Client: The target is a bacterial cupin domain-containing protein: MLSRRGFAGCALCAAVGLVATNVQAQTGGVTRTMLGTSDYPGNGKVSILMTVEIPPNAVIARHTHPGVESSVVMEGEVMLELDGQPARTYKAGEGFQVPPGVPHSGRGGPAASKLAATYIVEKDKPLASPA

My starting design is a 75-residue minibinder: QDEPAYELLREAARKYDNRLIKVSFRALREAREAGKPQEDVDMYRDQAMIFFRGARPREFEEYLRELAERRRRAQ

Predicted starting complex, target first:
């Protein structure tokens, strides 16, 4: 018998289904809030600024961006797995960059964490793609 | 599969002249049409919601109310 994993455990779906006005609609309970965007010089890029709120122990699934991510840990900590490098935990006040196209994933620490994240990415591609 | 969410995001992409909304919905549509695993489709759907909320926050609140209503009818 072929078993399909249900959609019921998705944090985005659970948040929307519980309260109509609750906007915590992010996979894995991770909440991304876009704070601003701007066209970047060269007319093919966009700069995106957001915060990323990570519940305790939440996983950010492996993905790539079509450009550079530059992020600073504002609160708590995140373990970053960047292909080609050992996993490393970044704590409040520390930052990291992810080069274009490099697959990476993350895991929040034992307390809630928050990042300030910026992206300079190709504007006609999705910000993140599964890897 | 979350068909009510997909339909509402499709409507938003058609209605609003916002590149990030349109690009993020296109990625979602393409992932679904290509039969990608559900977790990949979920990532693209979450992105579409992030950009819709960021660009059109009041309309996004209306979308959440409509989505909840459609899900109740589908159960």
């Amino acid at each position: 018998m072929l078993s399909r994993r249900g959609f019921a455990g998705c944090a985005l779906c659970a948040a929307v289904g519980l309260v109509a006005t609750n906007v915590q609609a992010q996979t894995g309970g991770v909440t991304r809030t876009m704070l601003g965007t701007s066209d970047y010089p060269g007319n093919g890029k966009v700069s995106i600024l957001m915060t990323v709120e990570i519940p305790p122990n939440a996983v950010i699934a492996r993905h790539t961006h079509p450009g550079v991510e530059s992020s600073v840990v504002m609160e708590g900590e995140v373990m970053l797995e960047l292909d080609g490098q050992p996993a490393r935990t970044y704590k409040a006040g520390e930052g990291f960059q992810v080069p274009p196209g490099v697959p990476h994933s993350g895991r929040g620490g034992p307390a809630a964490s928050k990042l300030a994240a910026t992206y300079i990415v190709e504007k006609d591609k999705p910000l993140a793609s599964p890897a | 599969q979350d068909e009510p969410a997909y339909e509402l995001l499709r409507e938003a992409a058609r209605k609003y002249d916002n590149r990030l909304i349109k690009v993020s919905f296109r990625a979602l549509r393409e992932a679904r049409e290509a039969g990608k695993p559900q977790e990949d489709v979920d990532m693209y759907r979450d992105q579409a919601m992030i950009f819709f909320r960021g660009a059109r926050p009041r309309e996004f609140e209306e979308y959440l109310r409509e989505l909840a209503e459609r899900r109740r009818r589908a159960q």

How does it sit?

Consultant: All structures and binding outcomes here are computed, not measured. Binder helices 2 and 3 meet the target loop from Lys123 to Pro130, with binder Arg26 and Gln47 hydrogen-bonding to its backbone. Binder Phe51 rests against target Met34, Ile48 and Leu127, and binder Arg19 forms a salt bridge with target Asp39.

Client: Would Arg65Val in the binder count as affinity-maturing?

Consultant: Yes, predicted affinity improves, and this mutant becomes the current lead. Neither side chain at this helix 4 position holds a steady target contact. The pose shifts, but the contacts don't explain the gain.

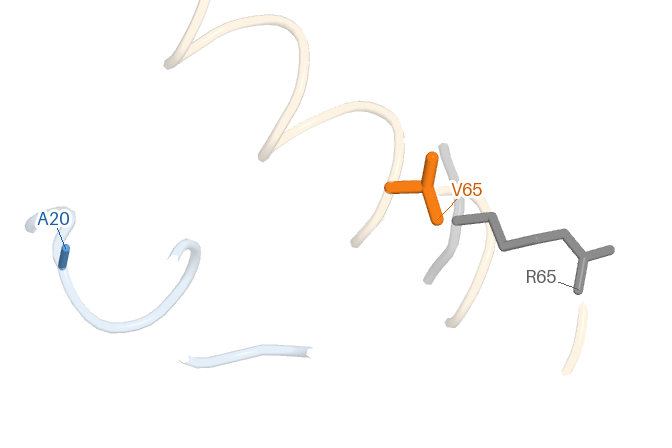
Arg65Val near target Ala20, with the old side chain gray, the new one orange and target residues blue. Throughout, dashed lines are the polar contacts of just the one model drawn; the description keeps to bonds found in a majority of the models.

Client: Any binding benefit from Tyr63Phe?

Consultant: None, it's a large predicted liability. This removes a hydroxyl from helix 4 and the pose moves, yet neither ring steadily touches the target, so the cause is unclear.

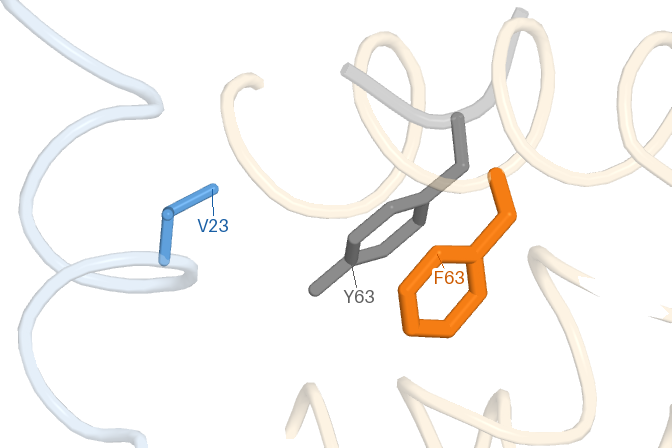
Tyr63Phe, shown with target Val23.

Client: Will Gln47Val let the binder engage more strongly?

Consultant: No, far less strongly in the prediction. On helix 3, Gln47 lies against target Leu127 and Ala128 and hydrogen-bonds to the latter's backbone. Valine's short, nonpolar side chain cannot make that bond, which may be partly why the mutant has no reliable placement.

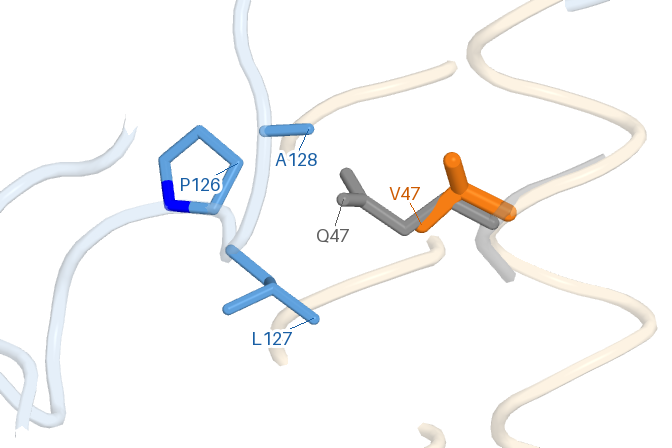
Gln47Val laid onto the earlier pose, beside target Pro126, Leu127 and Ala128.

Client: Would Gly54Tyr with Phe60His mature affinity?

Consultant: No, the pair erodes predicted affinity. Gly54 on helix 3 only grazes target Met34, whereas tyrosine meets target Leu35 and Leu49 in a different pose. Position 60 on helix 4 has no steady contact either way. The added bulk may displace the binder, but neither mutation is isolated.

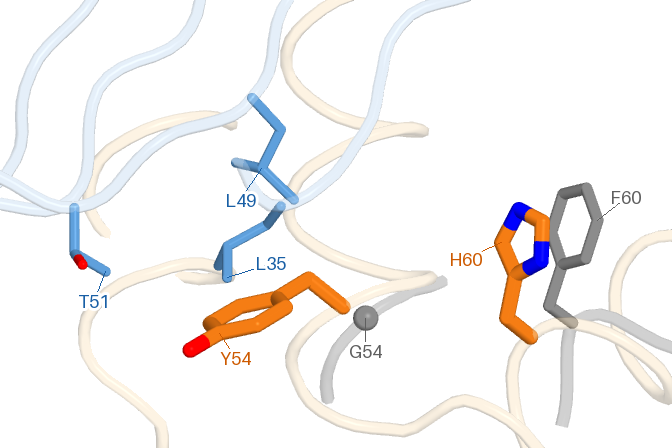
Gly54Tyr and Phe60His, with the old binder laid onto the new pose, near target Leu35, Leu49 and Thr51.

Client: Any benefit from Asp46Tyr plus Phe51Asp?

Consultant: None, they're a severe predicted liability. In the current lead, these helix 3 residues touch target Thr27 and the Met34, Ile48 and Leu127 patch, respectively. The mutant cannot be placed with confidence. A charge against that greasy patch is plausibly costly, though the tyrosine may contribute.

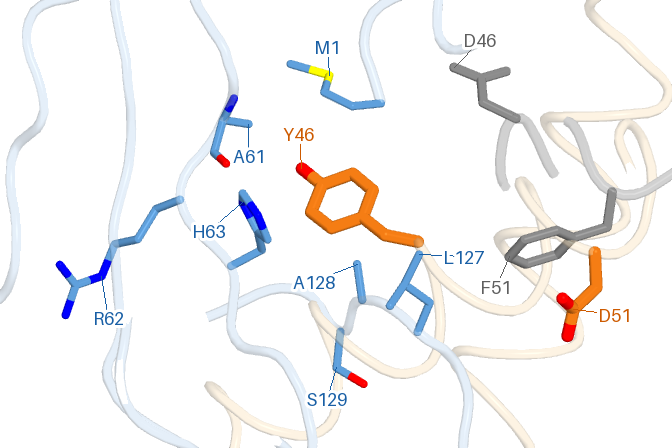
Asp46Tyr and Phe51Asp laid onto the earlier pose, with target residues including His63, Leu127 and Ala128.

Client: Will Arg71Leu make it engage more strongly?

Consultant: No, about as strongly by prediction, so it isn't kept. This helix 4 position trades a faint contact with target Val23 for one with target Val19. As the pose shifts, binder Met49 reaches target Val23 and binder Ala68 reaches target Ala15 and Val16, without evident advantage.

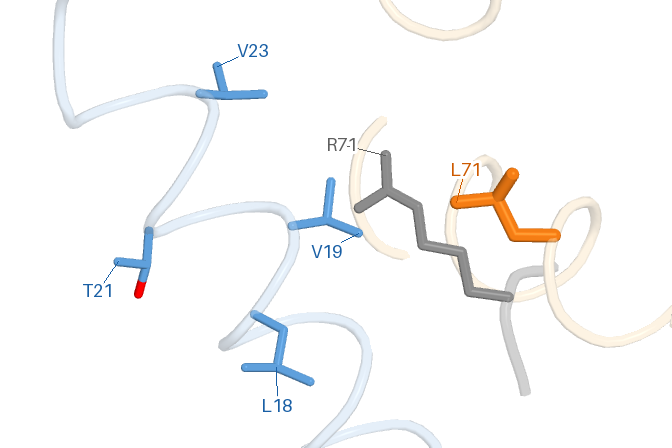
Arg71Leu near target Leu18, Val19, Thr21 and Val23.

Client: Is Ala55His an affinity-maturing change?

Consultant: Yes, it matures predicted affinity and joins Arg65Val in the current lead. Both residues at this helix 3 position merely brush target Met34. With a shift in pose, binder Phe51 gains target Met50, and binder Gln47 exchanges packing against target Leu127 for a hydrogen bond to its backbone. The benefit may therefore be indirect.

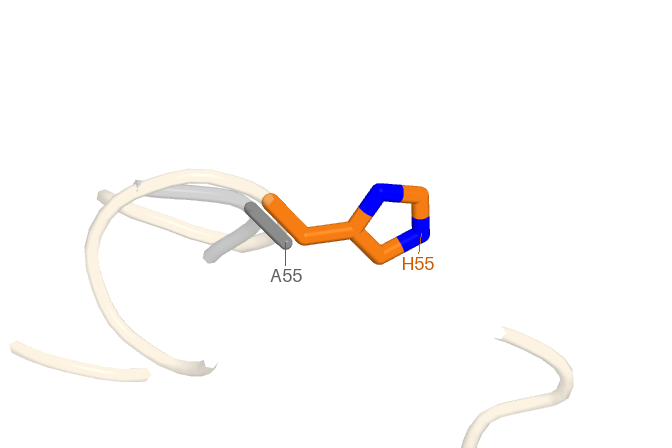
Ala55His, with no target residue close enough to be drawn.

Client: Any benefit from Val23Ala with Met43Phe?

Consultant: None, together they're a predicted liability. On helix 2, Val23 touches target Asp124 and Lys125, while alanine keeps only Lys125. On helix 3, phenylalanine retains methionine's contacts with target His63 and Pro130 and adds Ala128 and Ser129. Among other changes, binder Phe51 loses target Ile48 and binder Gln47 loses its bond to target Leu127, which may outweigh the gains.

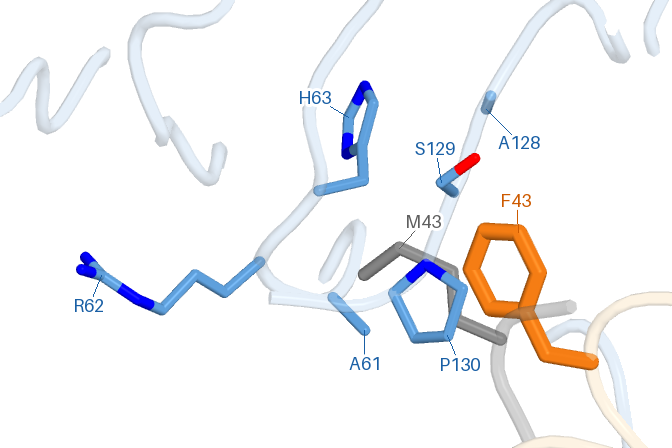
Met43Phe among target residues including His63, Ala128, Ser129 and Pro130.

Client: Will Met43Lys strengthen engagement?

Consultant: No, modelled binding is far weaker. Methionine fits against target His63 and Pro130, whereas the lysine mutant finds no dependable pose. A charged tip probably suits those rings poorly.

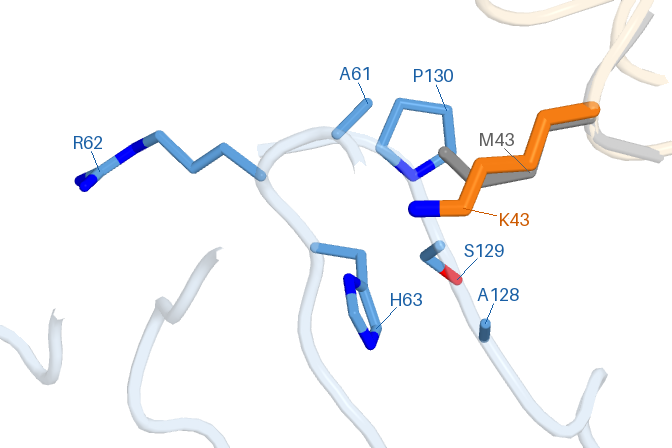
Met43Lys laid onto the earlier pose, with target residues including His63 and Pro130.

Client: Would Leu20Gln with Asp46Glu be affinity-maturing?

Consultant: Yes, computed affinity rises, and both enter the current lead. Leu20 on helix 2 contacts target Thr37 and Ile48, while glutamine just skims Thr37 and Val46. Glu46 still touches target Thr27, but lacks aspartate's hydrogen bonds to it and its contact with target Gln26. These sparser contacts don't explain the gain, and neither mutation can take sole credit.

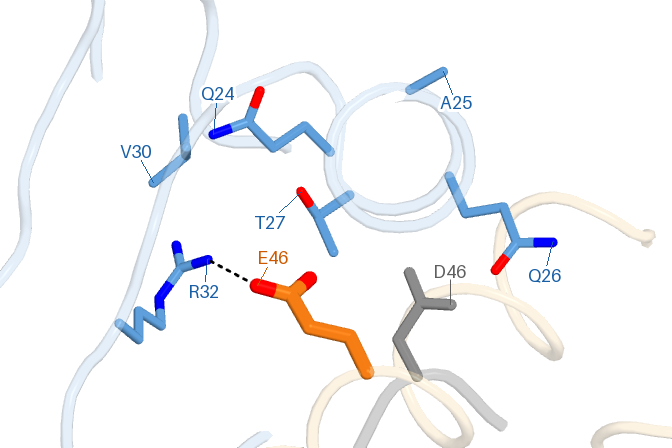
Asp46Glu near target residues including Gln26, Thr27 and Arg32.

Client: Any binding benefit from Val23Phe?

Consultant: None, it's a major predicted liability. Valine nestles against target Asp124, Lys125 and Pro126, but phenylalanine keeps only Asp124. Binder Arg19 loses its salt bridge and binder Arg26 its backbone bond, suggesting that the ring is too bulky for this loop.

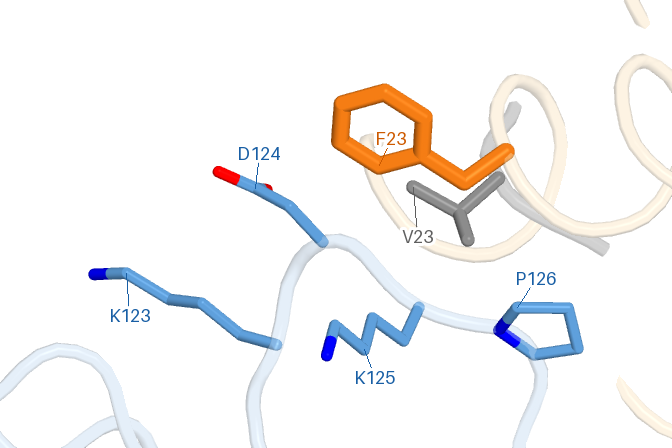
Val23Phe beside target Lys123, Asp124, Lys125 and Pro126.

Client: Will Val23Asp let it engage more strongly?

Consultant: No, it's expected to bind less strongly. Aspartate gives up valine's loop contacts and only grazes target Lys123. Binder Arg26 again loses its bond, and binder Phe51 loses target Met50. Despite the target lysines nearby, a compact nonpolar group seems to fit better than an acid.

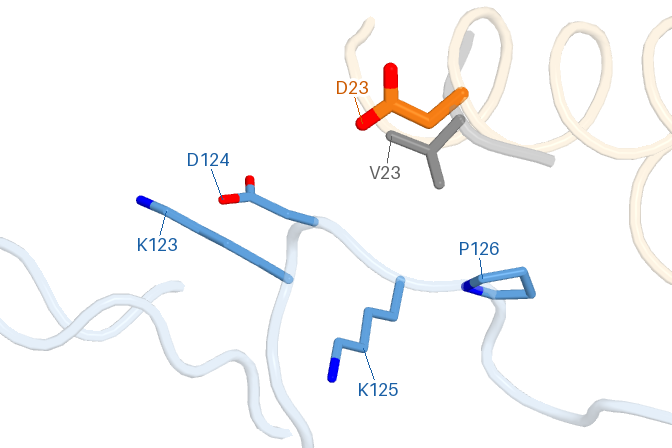
Val23Asp beside target Lys123 through Pro126.

Client: Would Phe51Ile with Leu64Phe mature affinity?

Consultant: No, modelled affinity erodes. Phe51 spans target Met34, Ile48, Met50 and Leu127, while isoleucine scarcely reaches Met34. On helix 4, position 64 goes from brushing target Val23 to resting against target Val19. Uncovering the hydrophobic patch is a plausible cost, though this pair alone can't establish that.

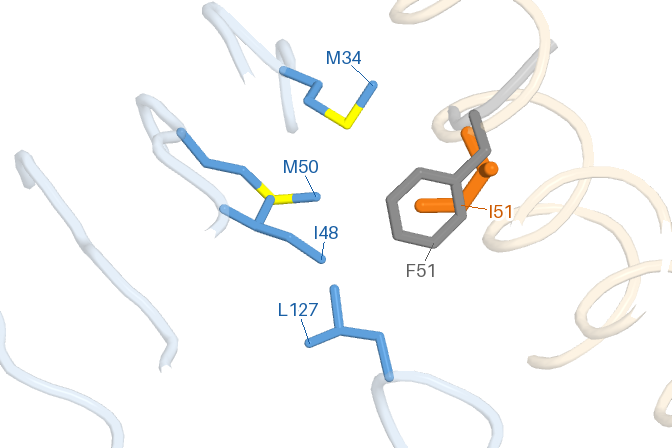
Phe51Ile with target Met34, Ile48, Met50 and Leu127.

Client: Any benefit from Arg26Leu plus Phe51Met?

Consultant: None, predicted binding suffers. Leucine on helix 2 loses arginine's bond to the backbone of target Asp124. Methionine keeps target Met34 and Leu127 but misses Ile48 and Met50, and binder Arg19's salt bridge goes too. Either mutation could be responsible.

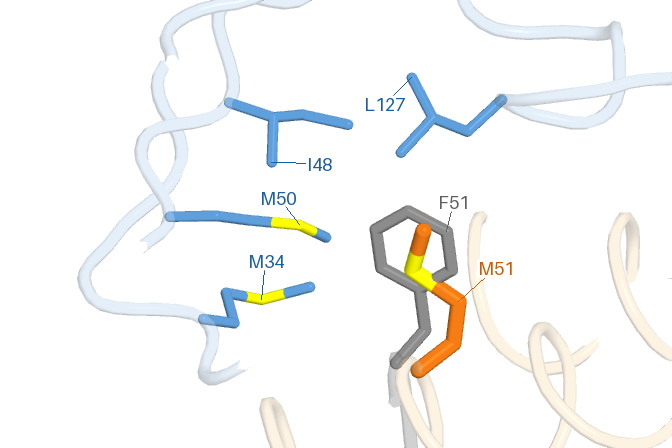
Phe51Met with target Met34, Ile48, Met50 and Leu127.

Client: Will Phe51Ile by itself give stronger engagement?

Consultant: No, weaker in the prediction. Of phenylalanine's contacts, only a faint touch on target Met34 survives. The pose shifts, separating binder Arg19 from target Asp39 and binder Met43 from target His63. Hydrophobicity alone seems insufficient here, and the ring's reach probably helps seat the whole interface.

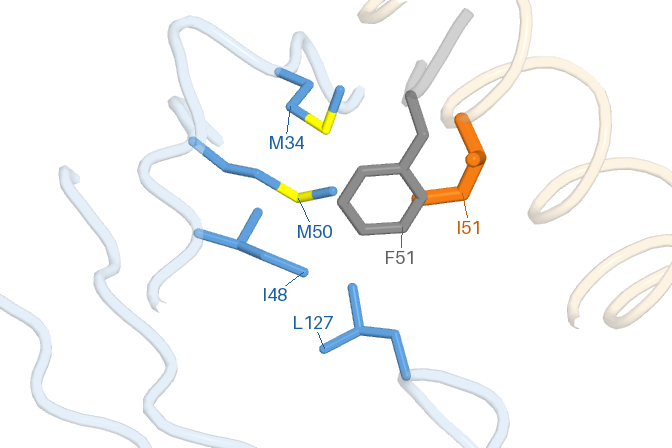
Phe51Ile alone, with target Met34, Ile48, Met50 and Leu127.

Client: Would Arg19Thr with Gln47Leu count as affinity-maturing?

Consultant: No, they erode predicted affinity. Threonine on helix 2 still touches target Lys123 and removes a like-charge pairing there, but forfeits the salt bridge to target Asp39. Leucine lies against target Leu127 and Ala128 without glutamine's bonds to their backbone. Binder Gln20 gains backbone bonds to target Lys123 and Lys125, apparently not enough to compensate.

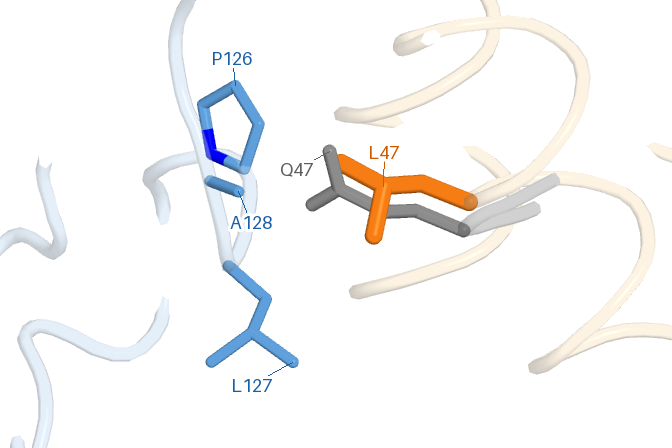
Gln47Leu beside target Pro126, Leu127 and Ala128.

Client: Which design comes out best overall?

Consultant: The one carrying Leu20Gln, Asp46Glu, Ala55His and Arg65Val: QDEPAYELLREAARKYDNRQIKVSFRALREAREAGKPQEDVDMYREQAMIFFRGHRPREFEEYLVELAERRRRAQ

Its predicted binding is far better than the starting design's, and its interface is confidently modelled.

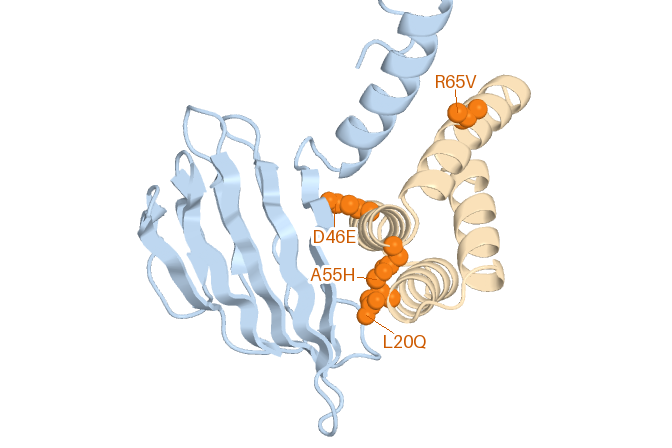
The final complex, with the target pale blue, the binder pale orange and side chains that differ from the start as orange spheres.

Client: So what does this target want from a binder?

Consultant: The predictions favor an aromatic ring at binder position 51, covering target Met34, Ile48, Met50 and Leu127. Along the target loop, they favor a compact nonpolar residue like the binder's Val23 and an uncharged one like its Met43, with its Tyr44 against target Pro126 and Pro130. They also favor keeping binder Gln47 and Arg26 for backbone hydrogen bonds and binder Arg19 for target Asp39, although neither arginine is changed in isolation.

On the binder, Val65, His55 and the Gln20 and Glu46 pair are favored for less clear reasons, as is keeping Tyr63. The predictions argue against bulk or an acid at 23, lysine at 43, valine at 47 and loss of the ring at 51.